User: The target is a DUF6036 domain-containing protein from Collinsella.

Target sequence: MYKQDLEQTLLGIDEEAELEIGPRDDRPSVVLVGGGAFMLNDVTNRSVTHDIDVFEADRCLREIIARYPEVNGMAVAYCNQMPFNYEDRLIPLDIGARFIRYFTPSLEDLAVMKLYAYRPNDIVDLHSQAFVDRLDWGLLERLIFDEGEALASSPSERSYQEMVCAYSQYKKEVLG

Starting minibinder: GGAPVDDITSAEEAEKYIKVAEEMVKADPDNEDYRRGLAGLKKLKELKEKGIPVPEAFTPDELYDVDMMIFRVRKEKHKQ

Co-folded model of the target and the binder:
Amino acid sequence: MYKQDLEQTLLGIDEEAELEIGPRDDRPSVVLVGGGAFMLNDVTNRSVTHDIDVFEADRCLREIIARYPEVNGMAVAYCNQMPFNYEDRLIPLDIGARFIRYFTPSLEDLAVMKLYAYRPNDIVDLHSQAFVDRLDWGLLERLIFDEGEALASSPSERSYQEMVCAYSQYKKEVLG
Amino acid sequence: GGAPVDDITSAEEAEKYIKVAEEMVKADPDNEDYRRGLAGLKKLKELKEKGIPVPEAFTPDELYDVDMMIFRVRKEKHKQ
């Protein structure tokens, strides 16, 4: 999927949700993660992603979202990689949706997730110049090393130490 | 790493999460996500007592609810 395909799918969900649920002042929300979140923030050198990763969606939207095969509604399975207070740092997406509020976590929250995963496509995204130029290194280090933000949700000390090693290598390659 | 539900390997461990989740439900009784997450944790405990594999016994919706509840319980314990 190219960025335009992502936006058309998200707008299609928005239109279907408004028709099925009806207009309301309390607009439901969706939090997107993964490669789609990087593309929608214009911070990746990659031009395509496989699907749209939905980390969180208001309950009224979940059945509607499940109708779209392009959407992975189970990205919550990656929440072991998510900083606890990601909801305080949400980035609103201005894609023209009239009913659904679309968000991503901060770039720094997304970076932590990619540092845990650290697969070839994650490394490409992390090294993308538009991403590096927008990254708040002070916040990222607080998320990794501050007890309040660095991953008490981590499944193990080993997984956390592997992520810290990935961060050390990444920082050297980018800043170094 | 695997899903949060895979981190809980025993009924005893699930019970520790249930106790915190029950406090969260009491503090916010109208929160449907908390109630569904607590129900998922209780189901997880029962499955561990019976030796039944978790992924086959949960629907996608149930897995979502229990994974998110495990995350929220960890966050709650971290505040303390």

Advisor: Every structure here, and every gain, loss or lack of change in binding, is a computational estimate rather than a measurement.

User: The first trial changes the binder's alanine 3 to asparagine, proline 4 to glutamine and phenylalanine 71 to isoleucine. Ala3 touches target Ala77, Pro4 touches Ala77 and Cys79, and Phe71 sits against Cys79, Met82, Phe84 and Tyr86. What happens?

Advisor: Predicted binding is far weaker, and no reliable bound structure emerges. Isoleucine may fill Phe71's hydrophobic patch poorly, though the loop mutations could also contribute.

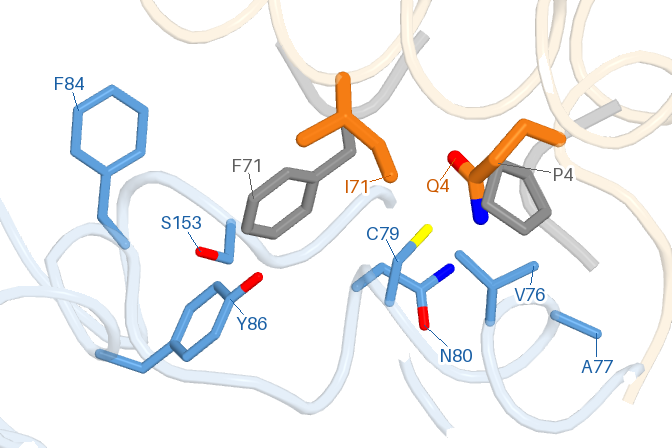
Phenylalanine 71 to isoleucine and proline 4 to glutamine near target Ala77, Cys79, Phe84 and Tyr86, with old side chains gray, new ones orange and target residues blue. Throughout, dashed lines are the polar contacts of just the one model drawn; the discussion ignores those that don't recur across predictions.

User: What about alanine 57 to proline with arginine 74 to lysine? The binder's Ala57, in a loop, has no lasting contact; Arg74, on helix 3, hydrogen-bonds to target Asn80 and leans on Phe84.

Advisor: The pair is predicted to be neutral, so the starting design remains the template. Pro57 makes no steady contact either. Lys74 keeps arginine's partners and adds a hydrogen bond to the target's Ser153 backbone, while binder Leu63 meets target Met74. One long, positive side chain apparently substitutes for another.

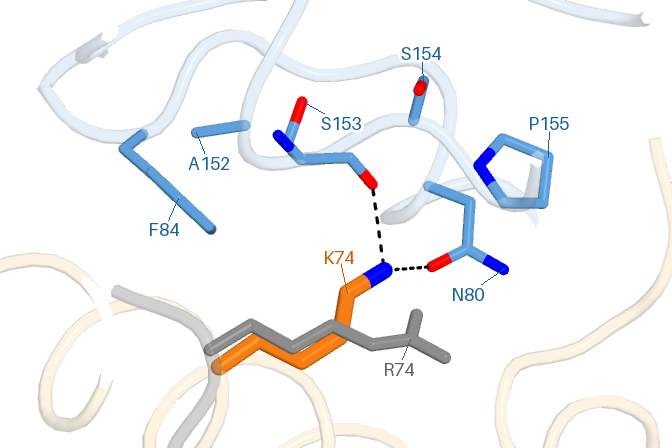
Arginine 74 to lysine, with target Asn80, Phe84 and Ser153.

User: And glycine 1 to leucine with phenylalanine 71 to valine? Gly1 has no regular partner, while Phe71 covers the target's patch around Met82.

Advisor: This is predicted to be strongly deleterious, leaving no trustworthy pose. Valine is short and branched, and probably cannot replace the ring's broad surface, though it is not tested alone.

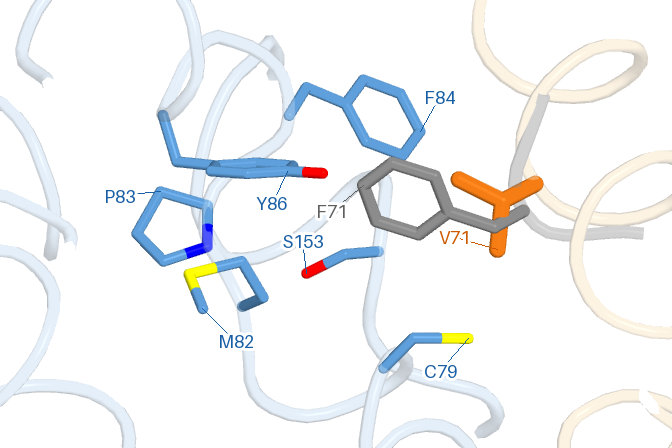
Phenylalanine 71 to valine, with target Cys79, Met82, Phe84 and Tyr86.

User: Suppose aspartate 67 goes to glutamine and methionine 68 to phenylalanine. Both lie on helix 3, against target Val76.

Advisor: Predicted binding is stronger, and this becomes the template. Phe68 keeps Val76 and also reaches target Phe55 and Glu56, while Gln67 only grazes the surface. Binder Ala3 loosens from Ala77, and Arg72 loses its salt bridge to target Glu56. The ring's wider packing is a plausible cause, but removing a charge beside Val76 could help too.

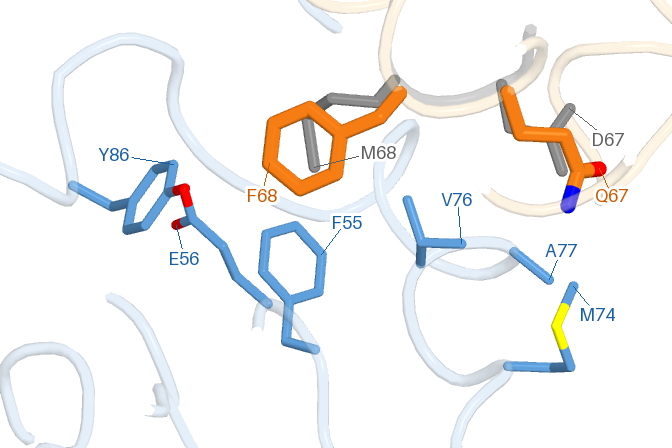
Methionine 68 to phenylalanine and aspartate 67 to glutamine, with target Phe55, Glu56, Val76 and Ala77.

User: How do alanine 3 to serine and proline 60 to phenylalanine fare? Ala3 now just brushes target Ala77 and Asn80, and Pro60, on helix 3, hardly reaches Met74.

Advisor: They are predicted to be beneficial, and both enter the template. Ser3 stays peripheral, but Phe60 rests on target Gly73 and Met74, and binder Gln67 settles against Ala77. Binder Glu32 loses its packing on target Arg59, and Asp61 its salt bridge there. The gain likely comes from the ring covering a nonpolar surface that proline leaves open.

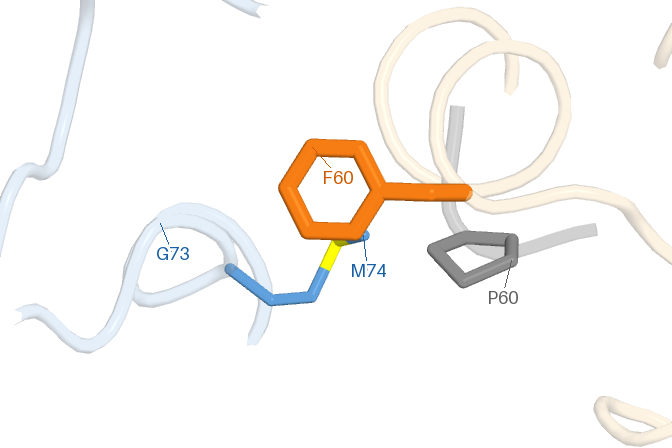
Proline 60 to phenylalanine, with target Gly73 and Met74.

User: Next come aspartate 61 to tyrosine, arginine 74 to tyrosine and lysine 75 to arginine. Asp61 skims target Arg62. Arg74 and Lys75 both lean on Phe84, with Arg74 hydrogen-bonding to Asn80, and Lys75 to Asn85 and the Phe84 backbone.

Advisor: The design has much weaker predicted binding and no dependable pose. A rigid tyrosine at 74 may be unable to combine packing and hydrogen bonding as arginine does, but any of these mutations could be responsible.

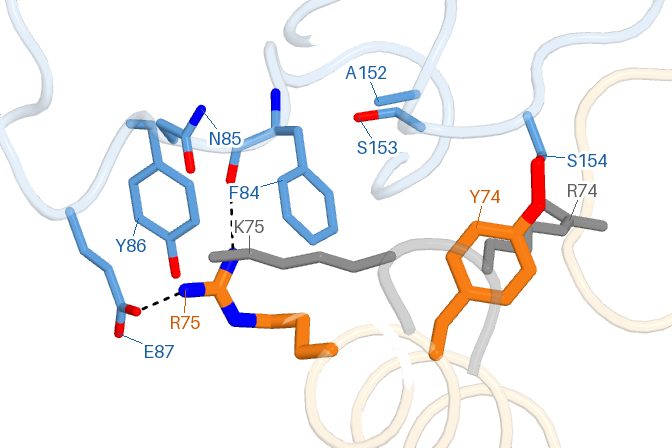
Arginine 74 to tyrosine and lysine 75 to arginine, with target Phe84, Asn85 and Ser153.

User: What of aspartate 7 to serine, phenylalanine 60 to histidine and phenylalanine 71 to isoleucine? Asp7 hydrogen-bonds to target Asn80, Phe60 covers Gly73 and Met74, and Phe71 occupies its hydrophobic patch.

Advisor: Together they are predicted to be highly deleterious, with no convincing complex. Isoleucine at 71 is again a suspect, though a shorter Ser7 and a more polar His60 might also weaken their contacts.

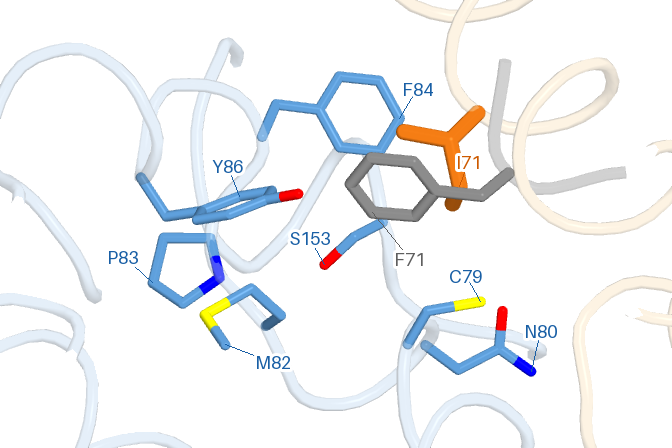
Phenylalanine 71 to isoleucine, with target Cys79, Met82, Phe84 and Tyr86.

User: Consider leucine 63 to phenylalanine, glutamine 67 to valine and phenylalanine 71 to methionine. Leu63 touches target Met74, Gln67 touches Val76 and Ala77, and Phe71 spans Cys79, Met82, Phe84 and Tyr86.

Advisor: Predicted binding is far weaker. Phe63 adds target Ala77, while Val67 retains only Val76. Met71 touches Phe55 and Cys79 but abandons Met82, Phe84 and Tyr86. Binder Tyr64 loses target Met74, and Arg74 and Lys75 loosen their hold on Phe84. This suggests that the ring at 71 helps seat its neighbors too.

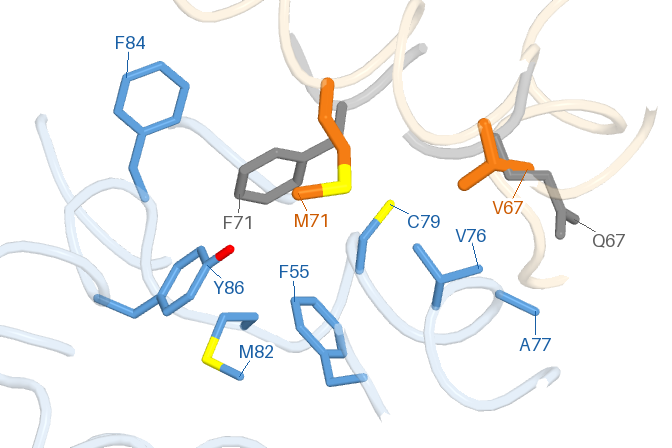
Phenylalanine 71 to methionine and glutamine 67 to valine, with target Phe55, Val76, Cys79 and Phe84.

User: What about arginine 74 to phenylalanine, lysine 75 to tryptophan and histidine 78 to tryptophan? All three contact target Phe84. Arg74 and Lys75 hydrogen-bond nearby, and His78 touches Gly148 and Ala152 and bonds to the Glu147 backbone.

Advisor: The combination is predicted to be severely deleterious, and its placement on the target is uncertain. These bulky rings may crowd Phe84 while sacrificing hydrogen bonds.

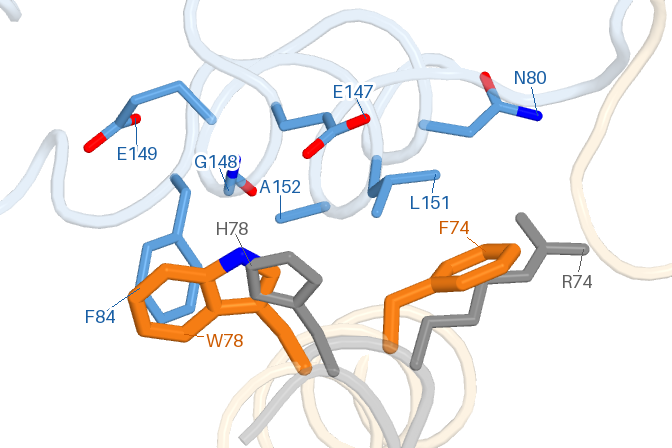
Histidine 78 to tryptophan and arginine 74 to phenylalanine, with target Asn80, Phe84, Glu147 and Ala152.

User: And phenylalanine 68 to methionine, phenylalanine 71 to methionine and lysine 75 to arginine? Phe68 touches target Phe55, Glu56 and Val76, Phe71 fills the adjoining patch, and Lys75 bonds to Phe84 and Asn85.

Advisor: Binding is predicted to be much weaker. Met68 gives up target Phe55, and Met71 picks it up but loses Met82 and Phe84. Arg75 still leans on Phe84, trading its hydrogen bonds for a salt bridge with Glu87. Binder Gln67 also leaves Val76, and His78 leaves Ala152. Flexible methionines seem to fill this surface less well than rings.

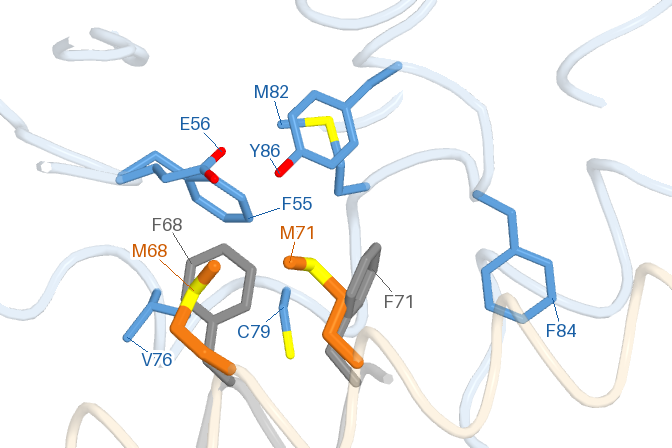
Phenylalanine 71 to methionine and phenylalanine 68 to methionine, with target Phe55, Val76, Met82 and Phe84.

User: Take arginine 36 to glutamine, lysine 77 to methionine and histidine 78 to phenylalanine. Arg36, on helix 2, lies against the like-charged target Arg59. Lys77 has no steady partner, and His78 sits among Phe84, Glu147, Gly148 and Ala152.

Advisor: This set is predicted to be beneficial and is carried into the template. Gln36 touches target Arg59 without charge repulsion, and binder Glu32 packs there again. Phe78 loses histidine's hydrogen bond but packs against the same neighbors, while Met77 makes no lasting contact. Relieved repulsion and better nonpolar packing may both contribute.

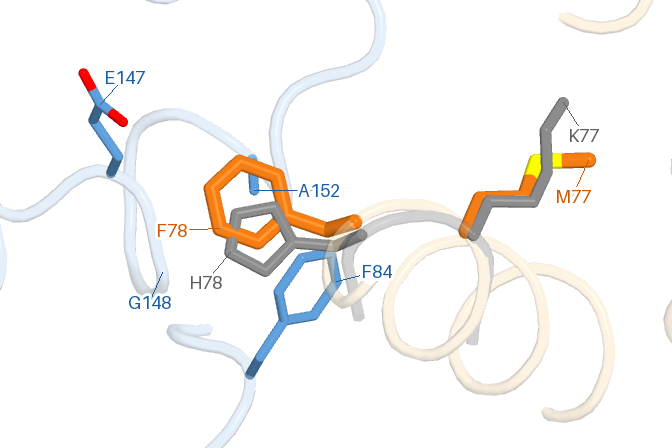
Histidine 78 to phenylalanine and lysine 77 to methionine, with target Phe84, Glu147, Gly148 and Ala152.

User: How about proline 4 to leucine and phenylalanine 68 to tryptophan? Pro4 rests on target Ala77 and Cys79, and Phe68 on Phe55, Glu56 and Val76.

Advisor: Predicted binding is weaker. Leu4 shifts to target Cys79 and Asn80. Trp68 hydrogen-bonds to Glu56 but loses the packing, and binder Gln67 leaves Val76. New salt bridges from binder Arg72 to Glu56 and Glu87 do not compensate. Tryptophan may be too large here, or the loop may need proline's rigidity.

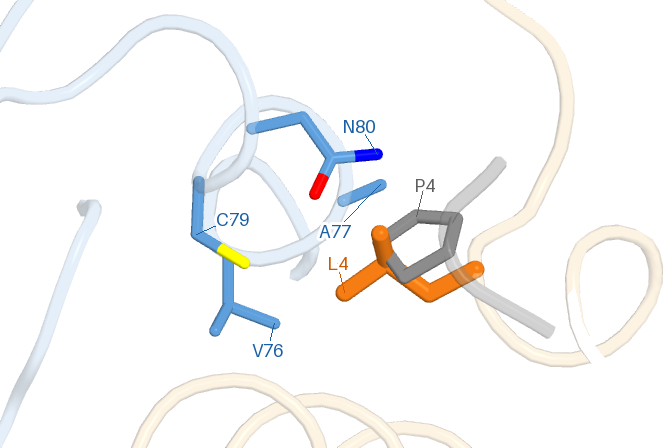
Proline 4 to leucine, with target Ala77, Cys79 and Asn80.

User: What follows from aspartate 33 to tyrosine with phenylalanine 78 to tyrosine? Asp33, on helix 2, forms salt bridges with target Arg59 and Arg62; Phe78 lies between Phe84 and the stretch around Gly148.

Advisor: These mutations are predicted to be deleterious. Tyr33 merely brushes the arginines, and Tyr78 bonds to the target's Gly148 backbone but leaves Phe84. Binder Gln36 gains a hydrogen bond to Arg59 and Asp61 a salt bridge to Arg62, while Glu32 packs less. Losing Asp33's charge pairing or the Phe84 contact could explain the decline.

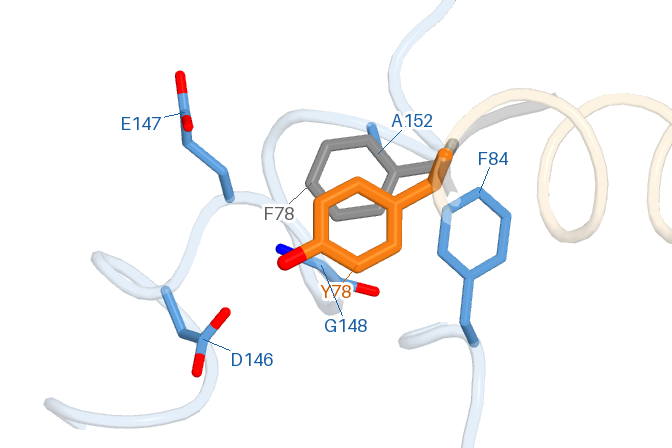
Phenylalanine 78 to tyrosine, with target Phe84, Glu147, Gly148 and Ala152.

User: And aspartate 33 to glutamate with phenylalanine 71 to tyrosine? Asp33 pairs with both target arginines, and Phe71 contacts Cys79, Met82, Phe84 and Tyr86.

Advisor: Weaker binding is predicted. Glu33 keeps the charge yet scarcely reaches target Arg59, so length seems to matter. Tyr71 retains the ring's packing and adds a hydrogen bond to the Pro83 backbone. The lost salt bridges are the more visible cause, though burying a hydroxyl could also be costly.

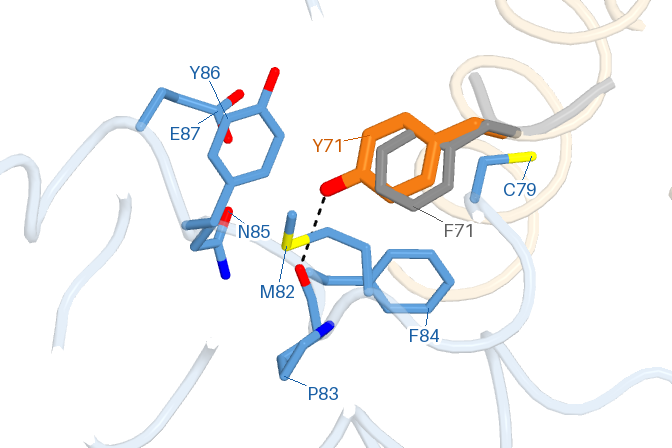
Phenylalanine 71 to tyrosine, with target Cys79, Met82, Pro83, Phe84 and Tyr86.

User: What about phenylalanine 60 to tyrosine and aspartate 61 to glutamate? Phe60 covers target Gly73 and Met74, and Asp61 only grazes Arg62.

Advisor: The effect is predicted to be neutral, and the template stands. Tyr60 keeps the packing and hydrogen-bonds to both residues' backbones, while Glu61 has no steady contact. The new bonds may simply replace bonds to water.

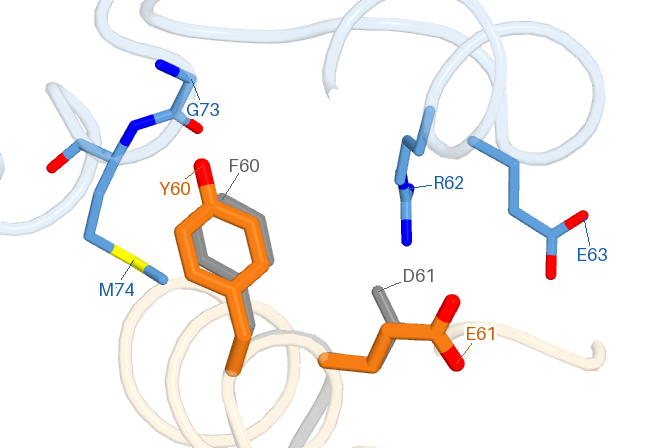
Phenylalanine 60 to tyrosine and aspartate 61 to glutamate, with target Arg62, Gly73 and Met74.

User: Which design is best overall, and what does this target want?

Advisor: The best combines the mutations of the fourth, fifth and eleventh trials, and its predicted binding is far stronger than the starting design's: GGSPVDDITSAEEAEKYIKVAEEMVKADPDNEDYRQGLAGLKKLKELKEKGIPVPEAFTFDELYDVQFMIFRVRKEMFKQ

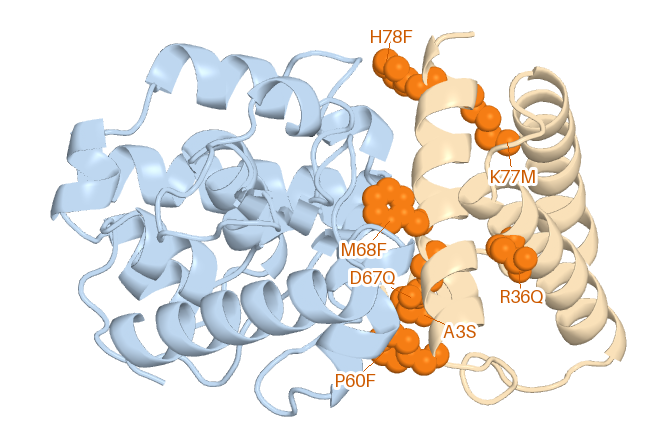
The whole final complex, with the target pale blue, the binder pale orange and side chains that differ from the start as orange spheres.

The predictions favor an aromatic face on the binder's helix 3: Phe60 on target Gly73 and Met74, Phe68 on Phe55 and Val76, Phe71 on Cys79, Met82, Phe84 and Tyr86, and Phe78 between Phe84 and Ala152. Tyrosine appears tolerated at 60. Binder Leu63, Tyr64 and Gln67 fill in along target Met74, Val76 and Ala77.

Around this core, they favor arginine or lysine at binder position 74 and lysine at 75, for packing and hydrogen bonds near target Phe84. Target Arg59 and Arg62 suit the binder's acidic Glu32, Asp33 and Asp65, with an uncharged residue at 36. The binder's Pro4 and Asp7 hold the edge near target Cys79 and Asn80.

They disfavor nonaromatic residues at 71, tryptophan at 68, clustered rings at 74, 75 and 78, and replacing Asp33. Extra hydrogen bonds do not appear to repay lost packing. Because every trial combines mutations, each single-position preference remains an inference.